The starting design is a 123-residue nanobody against a START-like domain-containing protein from Bacteroidota.

Target: MAAKKQQYQLEFVLSYSSFSALWDMISTPEGLEAWFADKAERTENNAIRFEWGGQQQTANIKNIKTNEYARFHWEDTPEKYFFEFRLAKNELTGELTLIITDFAFPDDMDDEKQLWESCVSNLCRVLGM

Starting nanobody: QVQLQESGGGLVQAGGSLRVSCAASGRLDNRYVTAWFRQAPGKEREFLAAMGGVGSTSYGDSVRGRFTISRDYAKNSVDLQLDGLRPEDTAVYYCAASAGFGDRRNPNRYAYWGQGTQVTVSS

Modelled complex:
């Protein structure tokens, strides 16, 4: 019986005020190439081909709901798994929160979370935070 | 560019142990996962174990409890201790490495591969 991935979420409160700029960073290949991957290129099949250290990995675009979330599916995984970037604004404080949902095997979880934290640190650097 | 070199293979009797080592010629930062696979003649490559950049470990079902992956900081290597060896463990053992996200168990996710080291287990 194949092992099952478990869903998890990470929340990052950002001290950045431009919702539209942050939205572009998480929802377009050009934006994702600035922080998430070394390269990101839209393919003809409604997918983005990412590259890290010479390794390519393609994610299908499951859905992009403008100004809410962008959801992707690594093409080599079961359809039920995805990763998602979601933006939320706290109406009282004006703070923006990036919420990342992903799936990982329990044994991989700590490294996967650390990798996301490293990616978001890179996003903050690119945005001048 | 990363080059990987396995060592430590050989001939051993059933029930015995071997330690195989994977050394990288370039520096792998903490985004890299290092994994061990094996391939017997006529079979697909089989996932054995992986170690992430911050030290998490993953094991294939067929070897859980018998094989142990570890990092040797003095040798700058990722080693696989093979205990309780059986004739069916006979295979070429491969080291692989990749960066980024993905299923550690899928050999297609790995950009760099060593040339392999032969492990032969006699009855």

Numbering runs sequentially along each chain, without an antibody scheme. The binder's CDR3 sets Phe101 among hydrophobic target side chains and hydrogen-bonds to the strand carrying target Gln55 and Gln57. CDR2 meets an acidic target helix at Asp111. All structures and binding outcomes here come from computation, not from measurement.

Each candidate makes replacements in the parent, the best binder so far.

## Position 101

Q: What does tryptophan in place of Phe101 do?

A: The candidate ranks higher and becomes the parent. Both rings touch target Phe36, Trp52, Trp74, Leu115 and Trp116, while tryptophan trades Cys119 for Glu112. The larger ring may fill this hydrophobic pocket more fully.

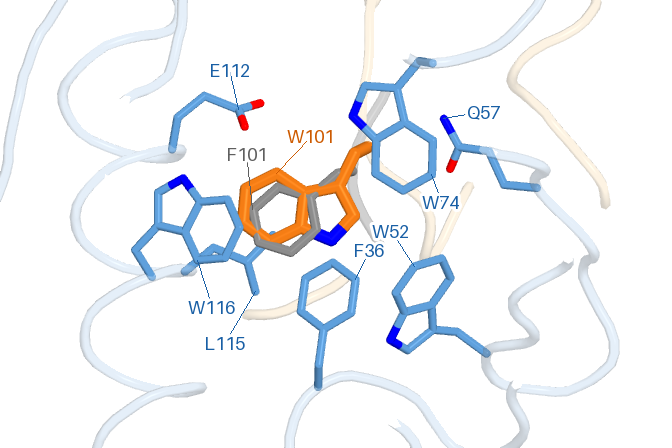
Tryptophan (orange) in place of Phe101 (gray), with target residues including Phe36, Trp52 and Trp74 in blue. Here and below, any dashes link polar atoms that lie close in one sampled model; the text counts only contacts that most of the models share.

## Position 58

Q: How does phenylalanine in place of Ser58 fare?

A: It ranks lower. The ring rests against target Asp107 but cannot keep serine's hydrogen bond to Asp108, and binder Gly53 loses its bond to target Asp111. A nonpolar ring probably suits this acidic surface poorly.

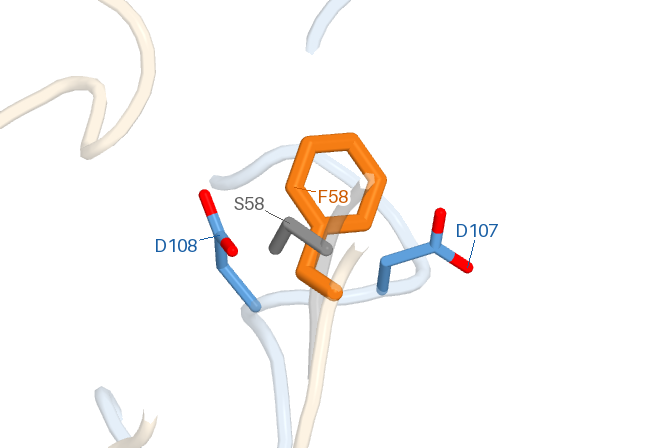
Phenylalanine in place of Ser58, with target Asp107 and Asp108.

## Positions 32 and 111

Q: What about tryptophan in place of Tyr32 and glycine in place of Ala111?

A: The pair ranks higher and is kept. Trp32 lies against target Gly53, whereas tyrosine had no lasting contact, and Gly111 gives up most of alanine's contact with target Gln55. The new packing may help, but neither replacement is tested alone.

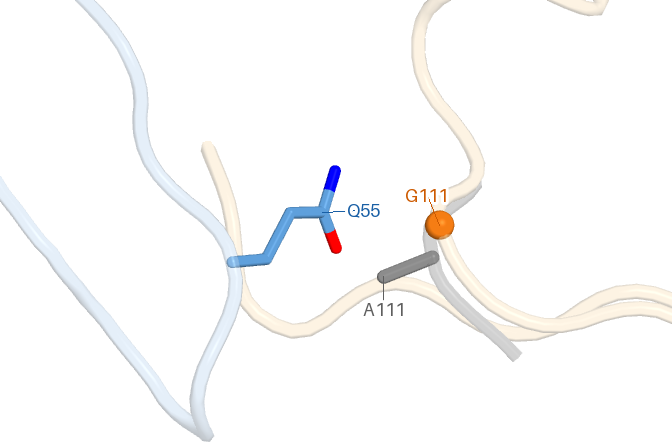
Glycine in place of Ala111, with target Gln55.

## Positions 104 and 107

Q: What follows from histidine in place of Arg104 and alanine in place of Pro107?

A: This candidate ranks higher and is the next parent. Arginine's salt bridges to target Asp108 and Asp111 give way to histidine's hydrogen bonds with Asp108 and Glu112, and binder Ser56 adds bonds to target Asp111. Neither residue at binder position 107 holds a target contact, though losing proline could relax the loop, so credit remains unassigned.

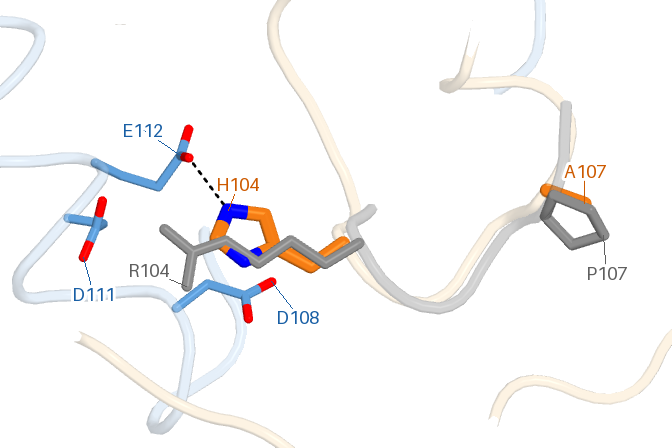
Histidine in place of Arg104 and alanine in place of Pro107, with target Asp108, Asp111 and Glu112.

## Positions 31 and 101

Q: How do serine in place of Arg31 and phenylalanine in place of Trp101 compare?

A: Together they rank lower. Arginine's long side chain lay against target Trp52 and Leu115, while serine only grazes Leu115. Phenylalanine retains the pocket contacts, so suspicion falls on the shortened residue 31.

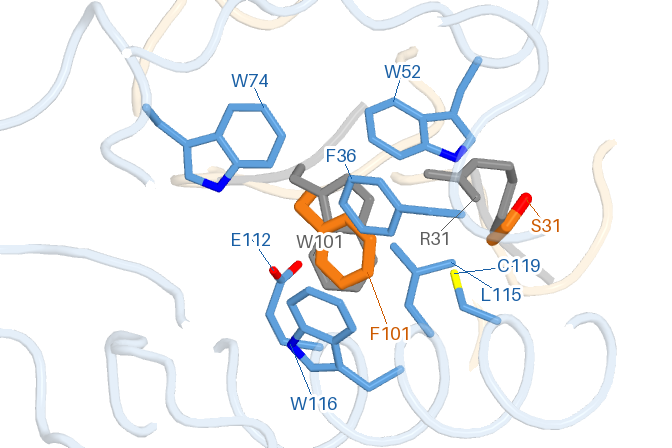
Serine in place of Arg31 and phenylalanine in place of Trp101, with target Trp52, Trp74 and Leu115.

## Positions 99 and 101

Q: What if phenylalanine goes in place of both Ala99 and Trp101?

A: The candidate ranks far lower. Both positions keep their target partners, but binder Arg31 leaves target Trp52 and binder His104 loses its backbone bond to target Asp108. Crowding is possible, though the contacts do not explain so large a drop.

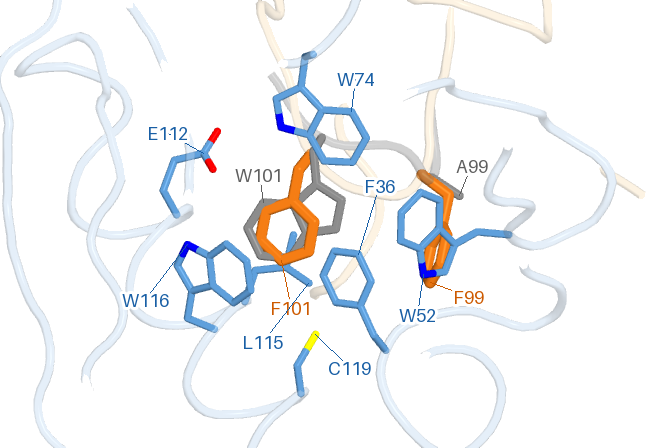
Phenylalanine in place of Ala99 and Trp101, with target Phe36, Trp52 and Leu115.

## Positions 103 and 112

Q: Where do leucine in place of Asp103 and tryptophan in place of Tyr112 lead?

A: They rank far lower. Leucine removes a negative charge near target Asp108 but loses the packing against Phe105. Tryptophan touches target Gln55 yet gives up tyrosine's hydrogen bond to the target's Gly53 backbone. Either loss could outweigh the relief from repulsion.

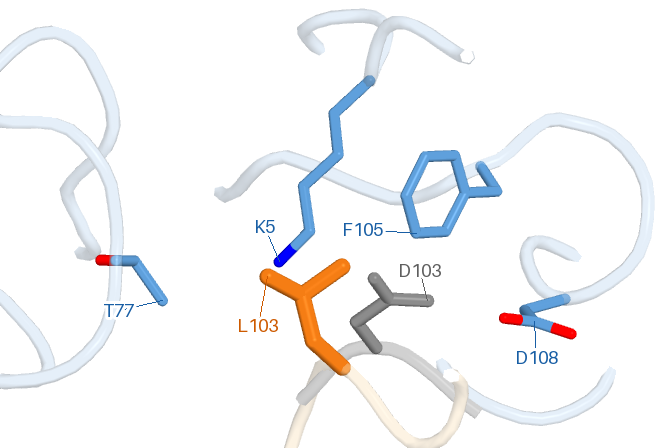
Leucine in place of Asp103, with target Lys5, Phe105 and Asp108.

## Position 55

Q: What happens with valine in place of Gly55?

A: It ranks far lower. Valine presses on target Asp111, which glycine only brushed, while binder Val54 and Ser56 each lose a hydrogen bond to that residue. The loop probably depends on glycine's small size or backbone freedom.

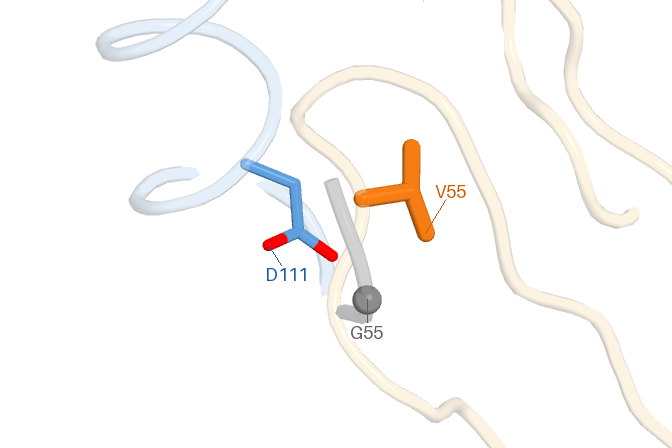
Valine in place of Gly55 near target Asp111, with the old binder laid onto the new pose.

## Position 105

Q: How does tyrosine in place of Arg105 do?

A: It ranks about level, and the parent stays. Salt bridges to target Asp107 and Asp108 are exchanged for packing on Phe105, while binder Asp103 pairs with target Lys5. Gains and losses appear to cancel.

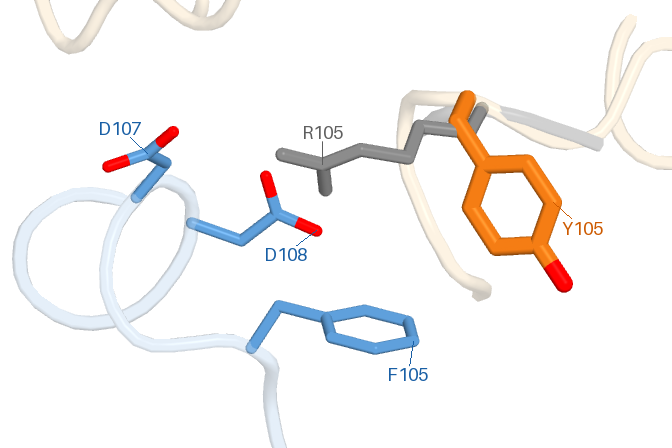
Tyrosine in place of Arg105, with target Phe105, Asp107 and Asp108.

## Position 101 alone

Q: What does phenylalanine in place of Trp101 do by itself?

A: The ranking is essentially unchanged, and tryptophan stays. The pocket partners are the same, and binder Gly102 adds a backbone bond to target Glu112. Tryptophan's early advantage thus seems to depend on context, and the two paired setbacks more likely reflect Ser31 and Phe99.

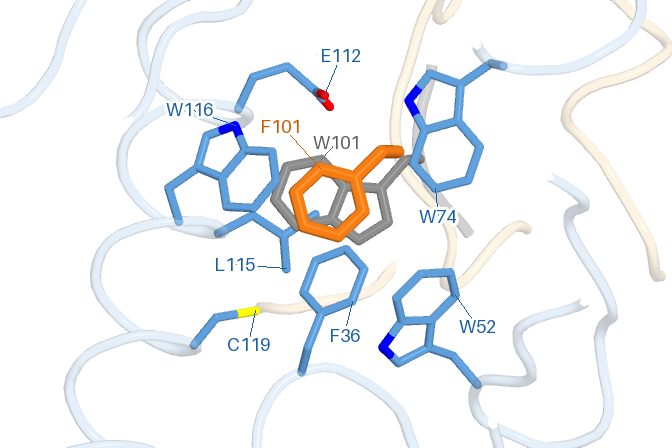
Phenylalanine in place of Trp101, with target Phe36, Trp74 and Trp116.

## Positions 31 and 100

Q: What comes of tryptophan in place of Arg31 and histidine in place of Gly100?

A: The pair ranks far lower. Histidine hydrogen-bonds to target Gln55, Gln56 and Gln57, a stretch glycine hardly touched. However, Trp31 loses arginine's packing on target Trp52 and only skims Leu115, and binder Ser56 loses bonds to target Asp111. The added bulk may shift the binder.

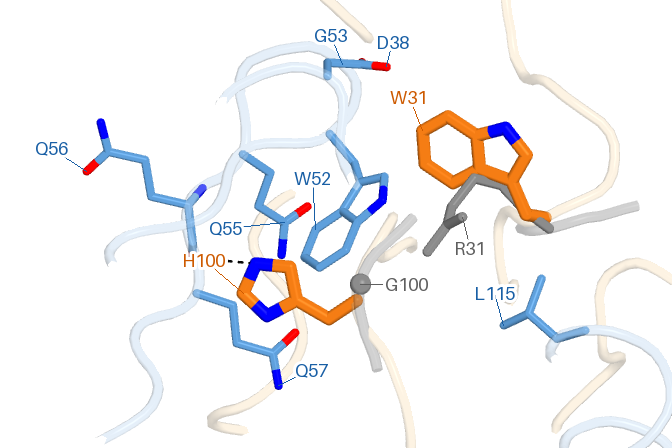
Tryptophan in place of Arg31 and histidine in place of Gly100, with target Trp52, Gln55, Gln57 and Leu115.

## Positions 56 and 112

Q: What about lysine in place of Ser56 and threonine in place of Tyr112?

A: This candidate ranks lower. Lysine forms a salt bridge with target Asp110 but abandons serine's hydrogen bonds to Asp111. Threonine, much shorter than tyrosine, no longer reaches target Gly53. The new charge pair apparently cannot repay these losses.

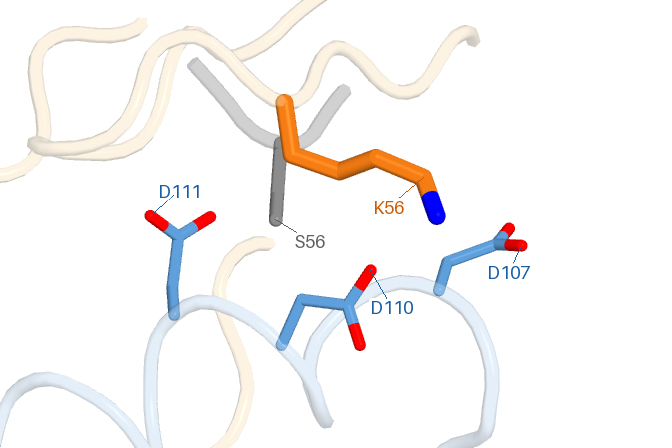
Lysine in place of Ser56, with target Asp107, Asp110 and Asp111.

## Positions 55 and 103

Q: How do proline in place of Gly55 and tyrosine in place of Asp103 fare?

A: They rank far lower. No reliable pose emerges, so new contacts cannot be read. Proline's rigid backbone may disturb CDR2, consistent with the valine result, but tyrosine could contribute too.

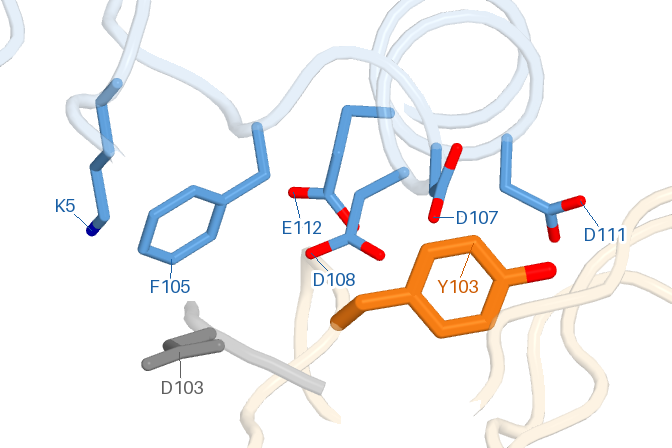
Tyrosine in place of Asp103 near target Phe105 and Asp108, with the candidate laid onto the parent's pose.

## Positions 99 and 104

Q: What results from phenylalanine in place of Ala99 and arginine in place of His104?

A: The combination ranks lower. Phe99 adds contact with target Leu115, but binder Arg31 again leaves target Trp52, suggesting competition for space. Arginine restores salt bridges to target Asp108 and Asp111 while losing histidine's bond to Glu112. Either replacement could be responsible.

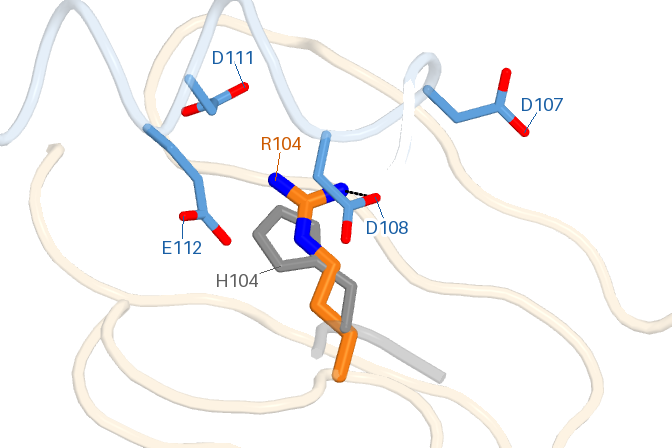
Arginine in place of His104, with target Asp108, Asp111 and Glu112.

## Position 101 again

Q: What does tyrosine in place of Trp101 bring?

A: It ranks lower. Of its target partners, only Cys119 is lost. Since phenylalanine is tolerated, the likely cost is burying a hydroxyl among nonpolar side chains.

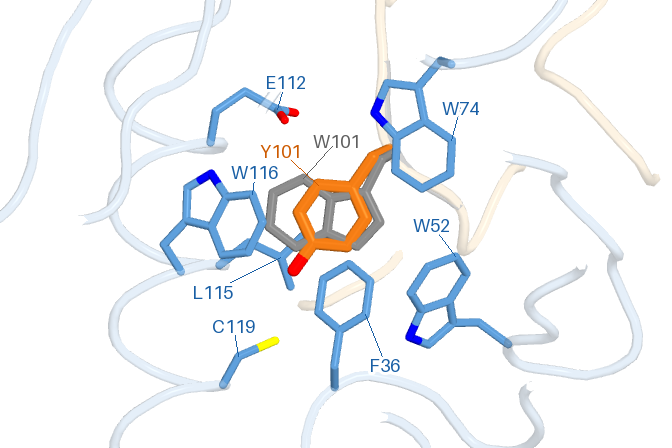
Tyrosine in place of Trp101, with target Phe36, Trp74 and Cys119.

## Position 54

Q: How does tyrosine in place of Val54 compare?

A: It ranks higher and is carried forward. Tyrosine keeps valine's contacts with target Asp111 and Gln114 and also reaches Leu115, while binder Gly55 gains a backbone bond to target Asp111. The ring probably covers more of the helix without disrupting the loop.

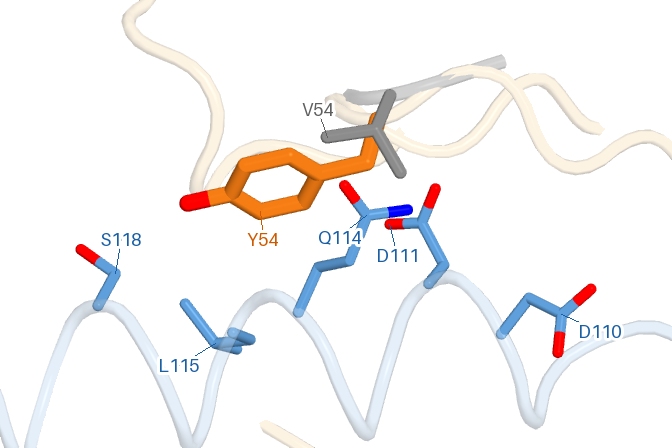
Tyrosine in place of Val54, with target Asp111, Gln114 and Leu115.

## What the target wants

The Tyr54 candidate is the best overall, ranking far higher than the start, with a confidently predicted interface. It also carries Trp32, Trp101, His104, Ala107 and Gly111.

Final nanobody: QVQLQESGGGLVQAGGSLRVSCAASGRLDNRWVTAWFRQAPGKEREFLAAMGGYGSTSYGDSVRGRFTISRDYAKNSVDLQLDGLRPEDTAVYYCAASAGWGDHRNANRYGYWGQGTQVTVSS

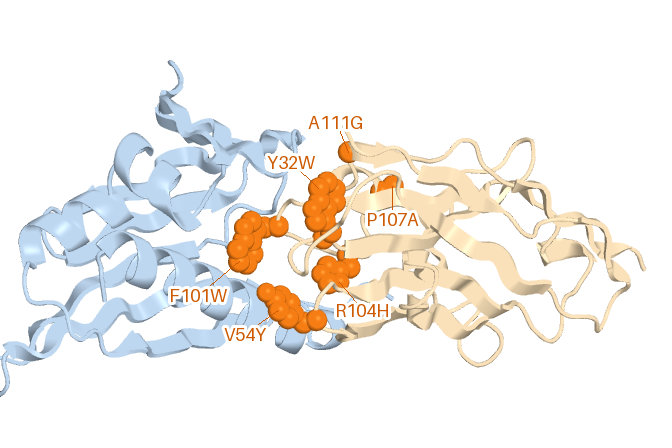
The final complex, with the target pale blue, the binder pale orange and changed side chains as orange spheres.

The predictions favor tryptophan or phenylalanine at binder position 101, filling the pocket around target Phe36, Trp52 and Trp74. They also favor CDR2 hydrogen bonds around target Asp111, with Tyr54 covering the helix, a flexible Gly55 and a small, polar Ser56.

Evidence from paired replacements is less certain. It supports the binder's long Arg31 and broad Trp32 for packing, His104 and Tyr112 for hydrogen bonds, Asp103 beside target Phe105, and small residues at 99 and 100. Binder position 105 accepts arginine or tyrosine.

Avoid a hydroxyl at binder position 101, branched or rigid residues at 55, and a nonpolar ring at 58. Although this site is acidic, the predictions favor preserving its hydrogen bonds over trading them for salt bridges.